The target was a phage tail protein from Staphylococcaceae: MAKQTRKITLLINDKEETFFSNFSPAKNIFKAQKLFSRLEAEPEKEMEVIEEILDFIAKDVYNAEFTKDDILEGIDSADFMEELQIQLMLVMTRDVEGLKKQALQAQQ

The starting nanobody, numbered sequentially like the target, was: QVKLEESGGGLVQAGGSLRLSCAASGSRLIPYLMGWFRQAPGKEREFVADIRYIDGSTYYADSVKGRFTIYRDNYKNTVYLQMNSLKPEDTAVYYCNAYSLATLQDYWGQGTQVTVSS

Backbone model:
Amino acid sequence: MAKQTRKITLLINDKEETFFSNFSPAKNIFKAQKLFSRLEAEPEKEMEVIEEILDFIAKDVYNAEFTKDDILEGIDSADFMEELQIQLMLVMTRDVEGLKKQALQAQQ
Amino acid sequence: QVKLEESGGGLVQAGGSLRLSCAASGSRLIPYLMGWFRQAPGKEREFVADIRYIDGSTYYADSVKGRFTIYRDNYKNTVYLQMNSLKPEDTAVYYCNAYSLATLQDYWGQGTQVTVSS
């Protein structure tokens, strides 16, 4: 069973740079879920929540290997919101089979 | 809150085909999983197939492998279940399912009836 690789590709100085997150402490799962939840629950504060997500990704997930401004400048606007959701999902899940098993149990 | 609407069910002869559709609405965020379960009268609900948003990977119950295909559209808010080589034992109510990481909840459609006559 393959696990998803946590990585992000940013355009920096007209060149694609790929960064990896090989270790993410368990506390990041809770913060990612909280931010994801707020993005759904607080549409009127979307930009504020997005700024917090960007700080989280840059600082806590990728250990400040890039800044939130690097994310804002390095991802095409058409892909931006999808990429943020992907990054939160990557923090929250490493074993898709485990998540599927939990979903089946919750349906009883 | 995610709302799911199934369509495409109906009556078909054994060996025939049907395509089920499930459209997700009510949330701007993408469900982590979307898929299908089915329930025949007097039986437990059983998993059929699902697809993961993050990489498009799919999983199938053994009873449908090679006959059923799950896929999604370009917007990833709609999933389809192509059902080929249908058998009478595939007769069931088919339920669309989505799992959201934003809410940590499963969401269910109201179901669509598939009846396969011999």

All structures and effects here were computed rather than measured, with each effect drawn from a comparison of predicted interfaces.

The first trial, Ile54Val in CDR2, was predicted to be harmless. Isoleucine had rested against the target's Gln4, Met89 and Leu90, whereas valine, one carbon smaller, reached only Met89. The extra reach of isoleucine apparently contributed little, and the starting design remained the current lead.

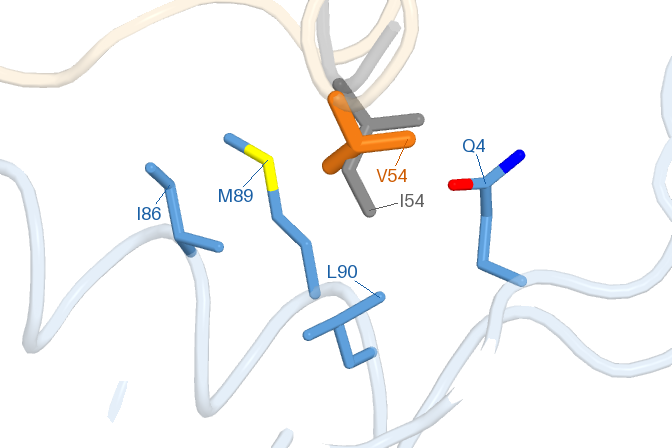
Ile54Val is shown with the old side chain in gray, the new one in orange, and target residues Gln4, Ile86, Met89 and Leu90 in blue. Dashes in these pictures mark polar contacts in a single prediction; the text goes by what most predictions agree on, which may be fewer bonds.

Gly26Asn, in CDR1, left predicted affinity about the same. Neither residue made a lasting contact with the target, so the added amide seemed to have no partner there. The replacement was not kept.

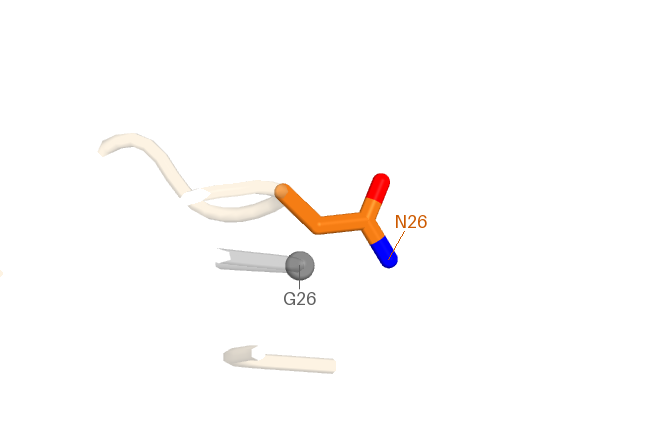
Gly26Asn is shown with no target residue near enough to draw.

Arg28Lys, also in CDR1, was predicted to be harmless. Lysine preserved the salt bridge to target Glu46 but lost arginine's hydrogen bond to the backbone of target Leu39. Retaining the positive charge may have been enough, but with nothing gained, the current lead kept arginine.

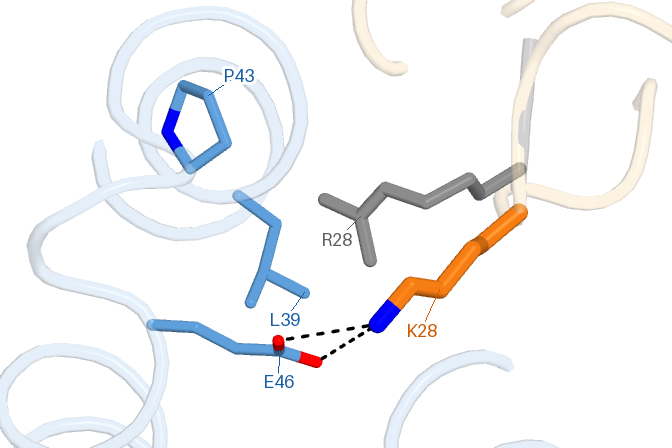
Arg28Lys appears beside target Leu39, Pro43 and Glu46.

With Ile54Leu in CDR2, predicted affinity was higher. Leucine kept the contacts with target Gln4, Met89 and Leu90 and added Ile86. It is the same size as isoleucine but branches one carbon farther from the backbone, a shape that probably fitted this largely hydrophobic helical surface better. This design became the current lead.

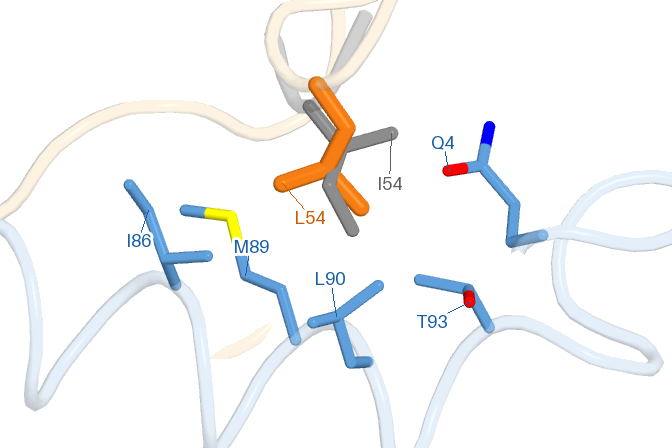
Ile54Leu is drawn with target Gln4, Ile86, Met89, Leu90 and Thr93.

The next trial, Tyr53Leu in CDR2, was predicted to be harmful. Tyrosine had hydrogen-bonded to target Glu82 and lain against both that residue and Met89. Leucine, shorter and without a polar tip, held no stable contact, which likely explained the decline despite contacts gained in the other loops. Tyrosine stayed.

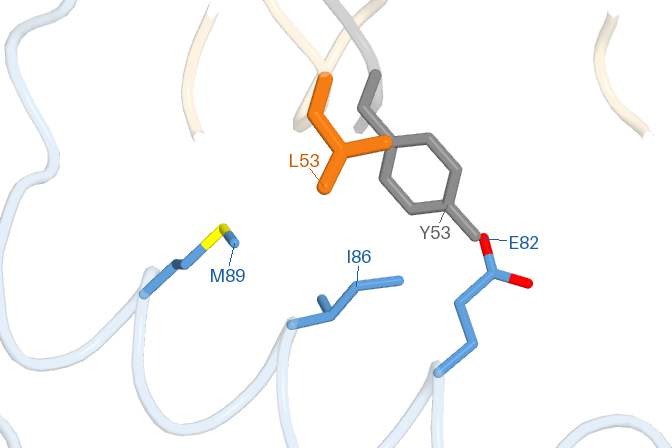
Tyr53Leu is shown near target Glu82, Ile86 and Met89.

Predicted affinity was essentially unchanged by Ser27Gln in CDR1. Serine's hydrogen bond to target Glu40 disappeared and glutamine found no regular partner, while the binder's Leu29 and Ile30 gained contacts with target Gln85 and Glu82, respectively. The bond seemed either dispensable or easily offset. The current lead was retained.

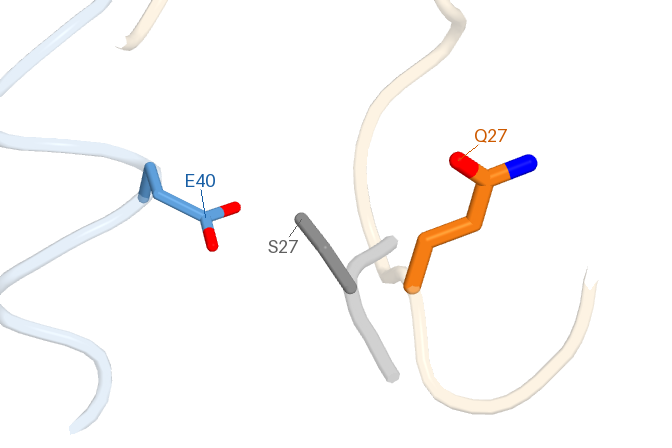
Ser27Gln appears with target Glu40.

Tyr53Arg, back in CDR2, was predicted to be harmless. Arginine traded tyrosine's hydrogen bond to target Glu82 for a salt bridge, and leaned on target Ile86 instead of Met89. Taken with the leucine result, this suggested that the position needed a long side chain with a polar end able to engage Glu82. The replacement was not carried forward.

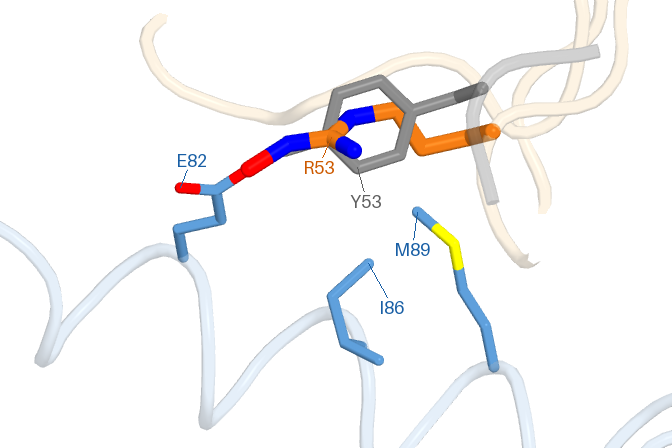
Tyr53Arg is drawn alongside target Glu82, Ile86 and Met89.

Leu54Lys in CDR2 gave a much lower predicted affinity. Leucine had touched target Gln4, Ile86, Met89 and Leu90, but lysine kept only Leu90. Since valine had also shed contacts here without penalty, the likelier problem was the charge, which is costly to pull out of water onto a nonpolar patch. Leucine was kept.

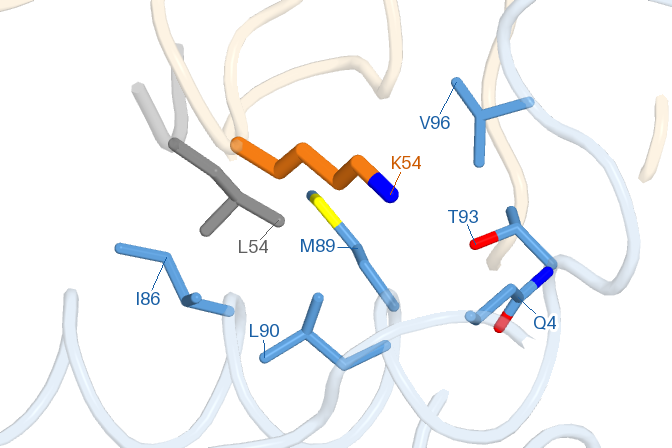
Leu54Lys is shown among target Gln4, Ile86, Met89, Leu90, Thr93 and Val96.

In CDR3, Asp106Tyr was predicted to be helpful. Aspartate had only grazed target Lys100 and Gln107. Tyrosine settled against target Lys100 and Leu104, and its backbone formed a hydrogen bond to Gln107. An aromatic ring can cover both a leucine and the hydrocarbon stem of a lysine, which plausibly outweighed some packing lost in CDR1 and CDR2. The replacement joined Leu54 in the current lead.

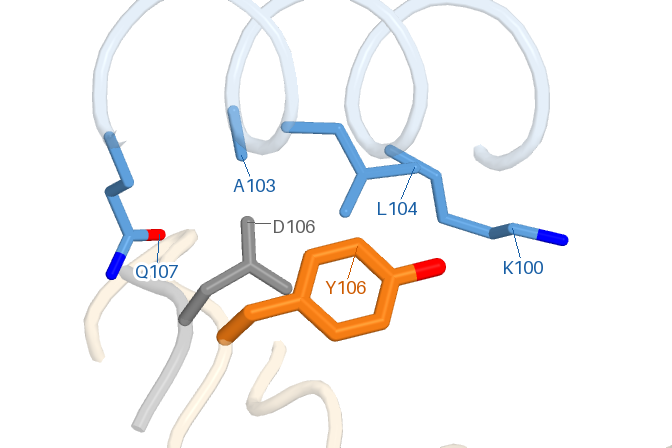
Asp106Tyr appears with target Lys100, Ala103, Leu104 and Gln107.

Predicted affinity was lower after Leu33Phe in CDR1. Both side chains touched target Lys100, but with phenylalanine the binder's Tyr99 lost its packing against target Val96 and Leu99, and framework Trp108 parted from target Leu104. The bulkier ring may have displaced its neighbors, and it was dropped.

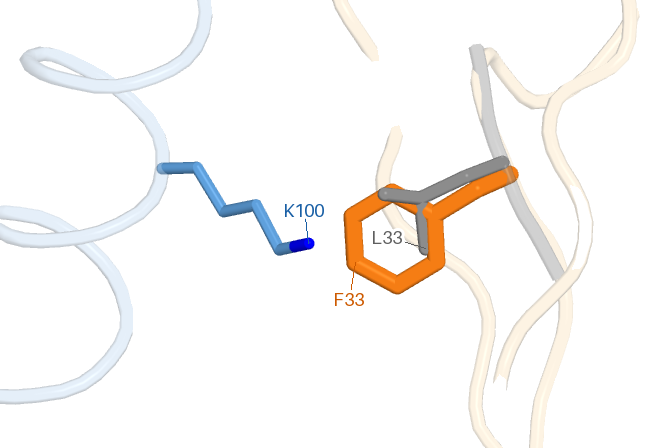
Leu33Phe is shown next to target Lys100.

Tyr59Leu in CDR2 made no appreciable difference to predicted affinity. Tyrosine had touched target Lys100 in the starting design, but it had no persistent contact in the current lead, and neither did leucine. The position seemed peripheral, and tyrosine remained.

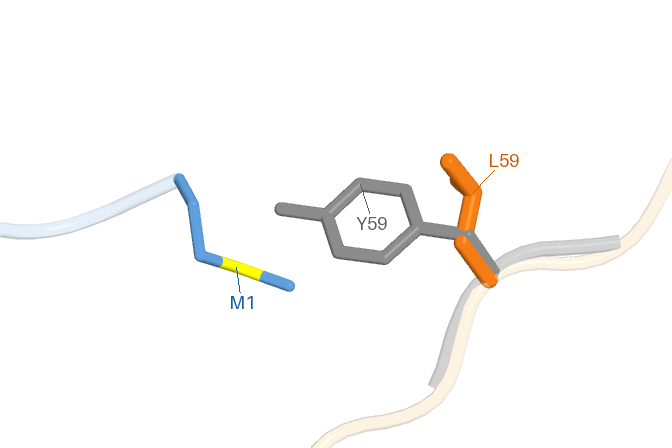
Tyr59Leu is drawn with target Met1.

The CDR1 replacement Ser27Phe was predicted to be helpful. Phenylalanine gave up the hydrogen bond to target Glu40 and formed no stable contact, so its own interactions did not explain the result. Elsewhere, the binder's Arg28 gained a hydrogen bond to the backbone of target Leu39, and its Leu29 and Leu54 met target Gln85 and Leu90, respectively, though other contacts were lost. An indirect effect on how the loops sat was possible. This design became the current lead.

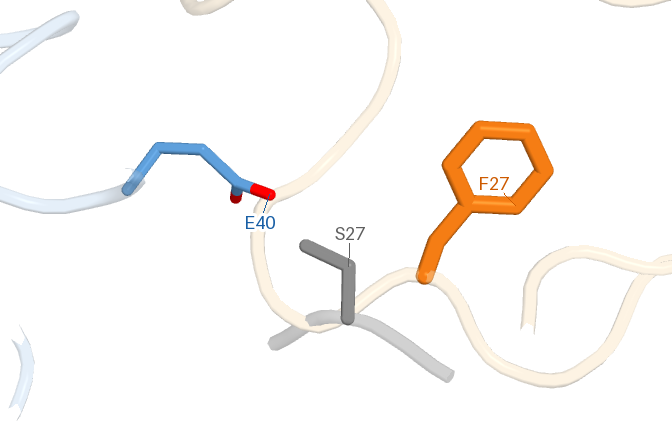
Ser27Phe is shown with target Glu40.

Tyr106Asn in CDR3 led to lower predicted affinity. Asparagine lost the packing against target Lys100 and Leu104, along with the backbone hydrogen bond to Gln107. Neutral asparagine and charged aspartate had now both fallen short of tyrosine, suggesting that the ring mattered beyond simply removing a charge. Tyrosine was retained.

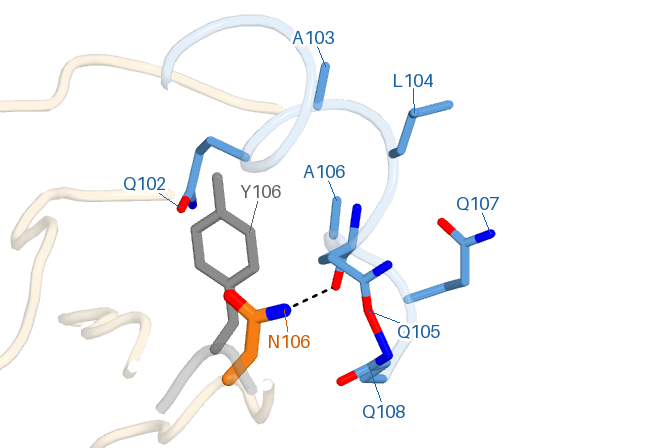
Tyr106Asn appears beside the target stretch from Gln102 to Gln108.

Tyr32Leu, in CDR1, was predicted to be harmful. Tyrosine had lain across target Met89 and Val96, whereas leucine met Thr93 and Leu99 instead, and several CDR3 contacts vanished. The broad ring may have both covered this surface and supported the neighboring loop. The current lead did not change.

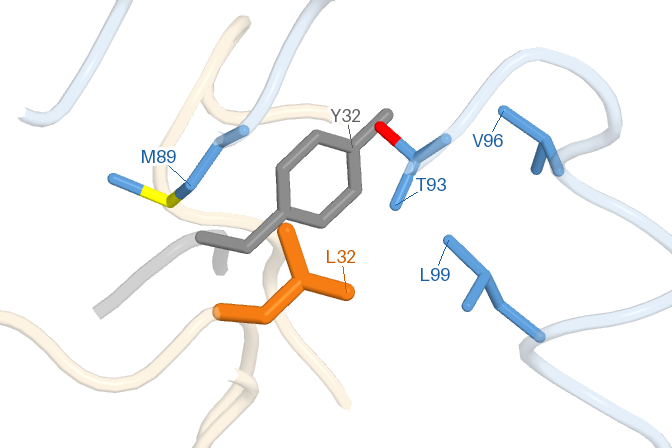
Tyr32Leu is drawn with target Met89, Thr93, Val96 and Leu99.

For Leu29Tyr in CDR1, predicted affinity was lower. Tyrosine kept leucine's contacts with target Phe36, Leu39, Glu40 and Gln85, and even added hydrogen bonds to target Glu46 and the Leu39 backbone, although the binder's Leu101 lost its backbone bond to target Gln33. The local contacts did not account for the decline; fitting a larger ring or stripping water from its hydroxyl may have cost more than the new bonds returned. Leucine stayed.

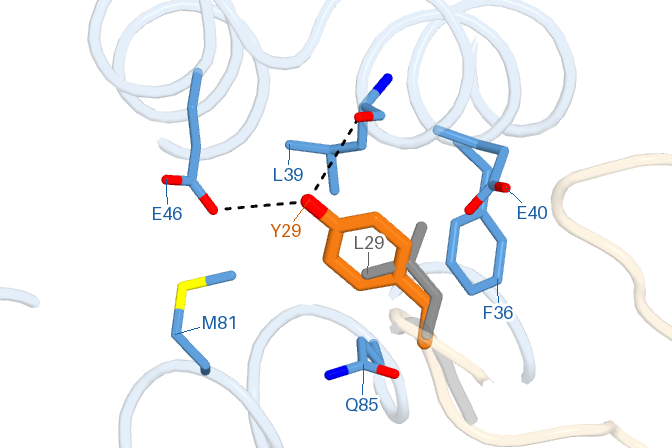
Leu29Tyr is shown among target Phe36, Leu39, Glu40, Glu46, Met81 and Gln85.

Ala102Val in CDR3 was predicted to be very harmful. Valine still touched target Phe36 and Glu40 and gained a backbone hydrogen bond to Gln33. However, the binder's Leu101 lost its own bond to that glutamine, and its Tyr99 lost one to the backbone of target Leu99. A branched side chain in a space suited to a methyl group could have pushed the loop out of position. Alanine was kept.

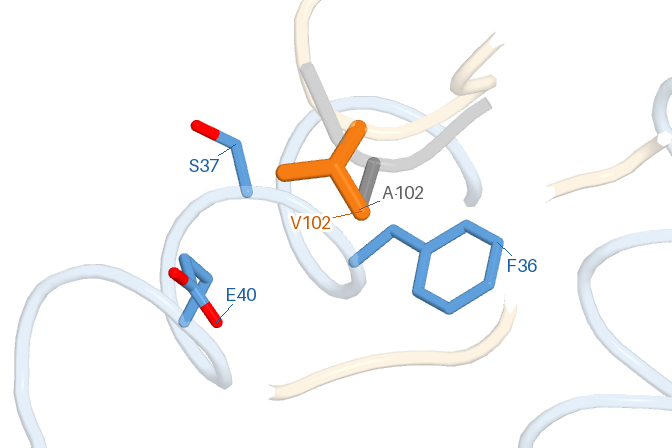
Ala102Val appears with target Phe36, Ser37 and Glu40.

With Pro31Met in CDR1, predicted affinity came out lower. Proline had only brushed target Met89, and methionine made no lasting contact. CDR1 gained contacts with target Glu40 while CDR3 lost some with Glu40 and Val96, hinting that proline's rigid backbone had helped position the loops. The replacement was set aside.

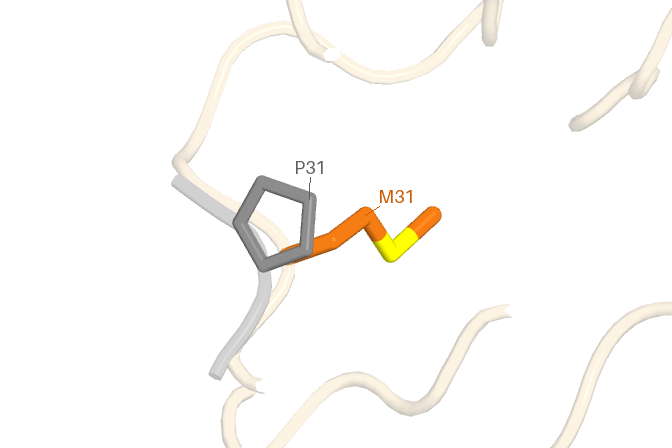
Pro31Met is shown without target residues, none being close enough to draw.

Tyr99Val in CDR3 resulted in a far lower predicted affinity. Tyrosine had rested on target Leu99 and Lys100 and hydrogen-bonded to the Leu99 backbone. Valine did none of this, and the binder's Leu101 and Trp108 lost packing too. It was probably too short to span the gap, and the current lead kept tyrosine.

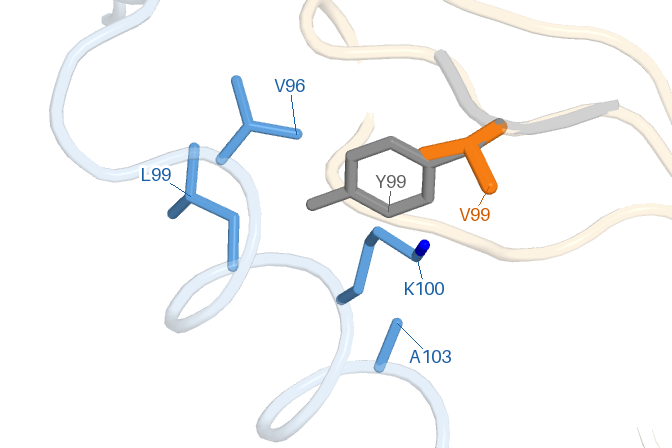
Tyr99Val is drawn beside target Val96, Leu99, Lys100 and Ala103.

The best design overall carried Ser27Phe/Ile54Leu/Asp106Tyr, with a confidently modelled interface and a much higher predicted affinity than the starting nanobody. Its sequence was: QVKLEESGGGLVQAGGSLRLSCAASGFRLIPYLMGWFRQAPGKEREFVADIRYLDGSTYYADSVKGRFTIYRDNYKNTVYLQMNSLKPEDTAVYYCNAYSLATLQYYWGQGTQVTVSS

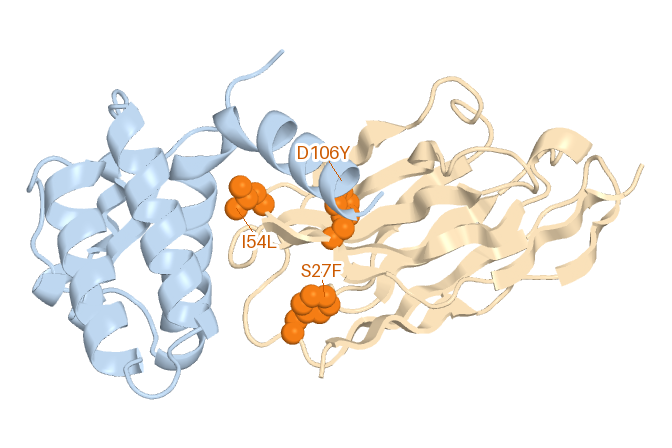
The whole final complex is shown with the target in pale blue, the binder in pale orange, and the side chains changed by Ser27Phe/Ile54Leu/Asp106Tyr as orange spheres.

The predictions favored a binder that covered the nonpolar faces of the target's helices with closely fitting side chains. Leucine at binder position 54 suited target Ile86, Met89 and Leu90, while tyrosines at 32, 99 and 106 covered the surface from target Met89 to Gln107. The binder's Leu29 and small Ala102 fitted against target Phe36 and Glu40, joined on Phe36 by its Leu101, which was never varied. Target Glu46 paired with either arginine or lysine at binder position 28, and target Glu82 with tyrosine or arginine at 53. Phenylalanine was preferred at binder position 27 for reasons the contacts left unclear, and positions 26 and 59 were indifferent to the replacements tried.

On the binder, the predictions argued against a positive charge at 54, smaller side chains in place of the tyrosines at 32, 53, 99 and 106, extra bulk at 29, 33 or 102, and giving up Pro31. Added hydrogen bonds alone did not ensure higher predicted affinity, so each replacement was best judged together with its effect on the surrounding loops.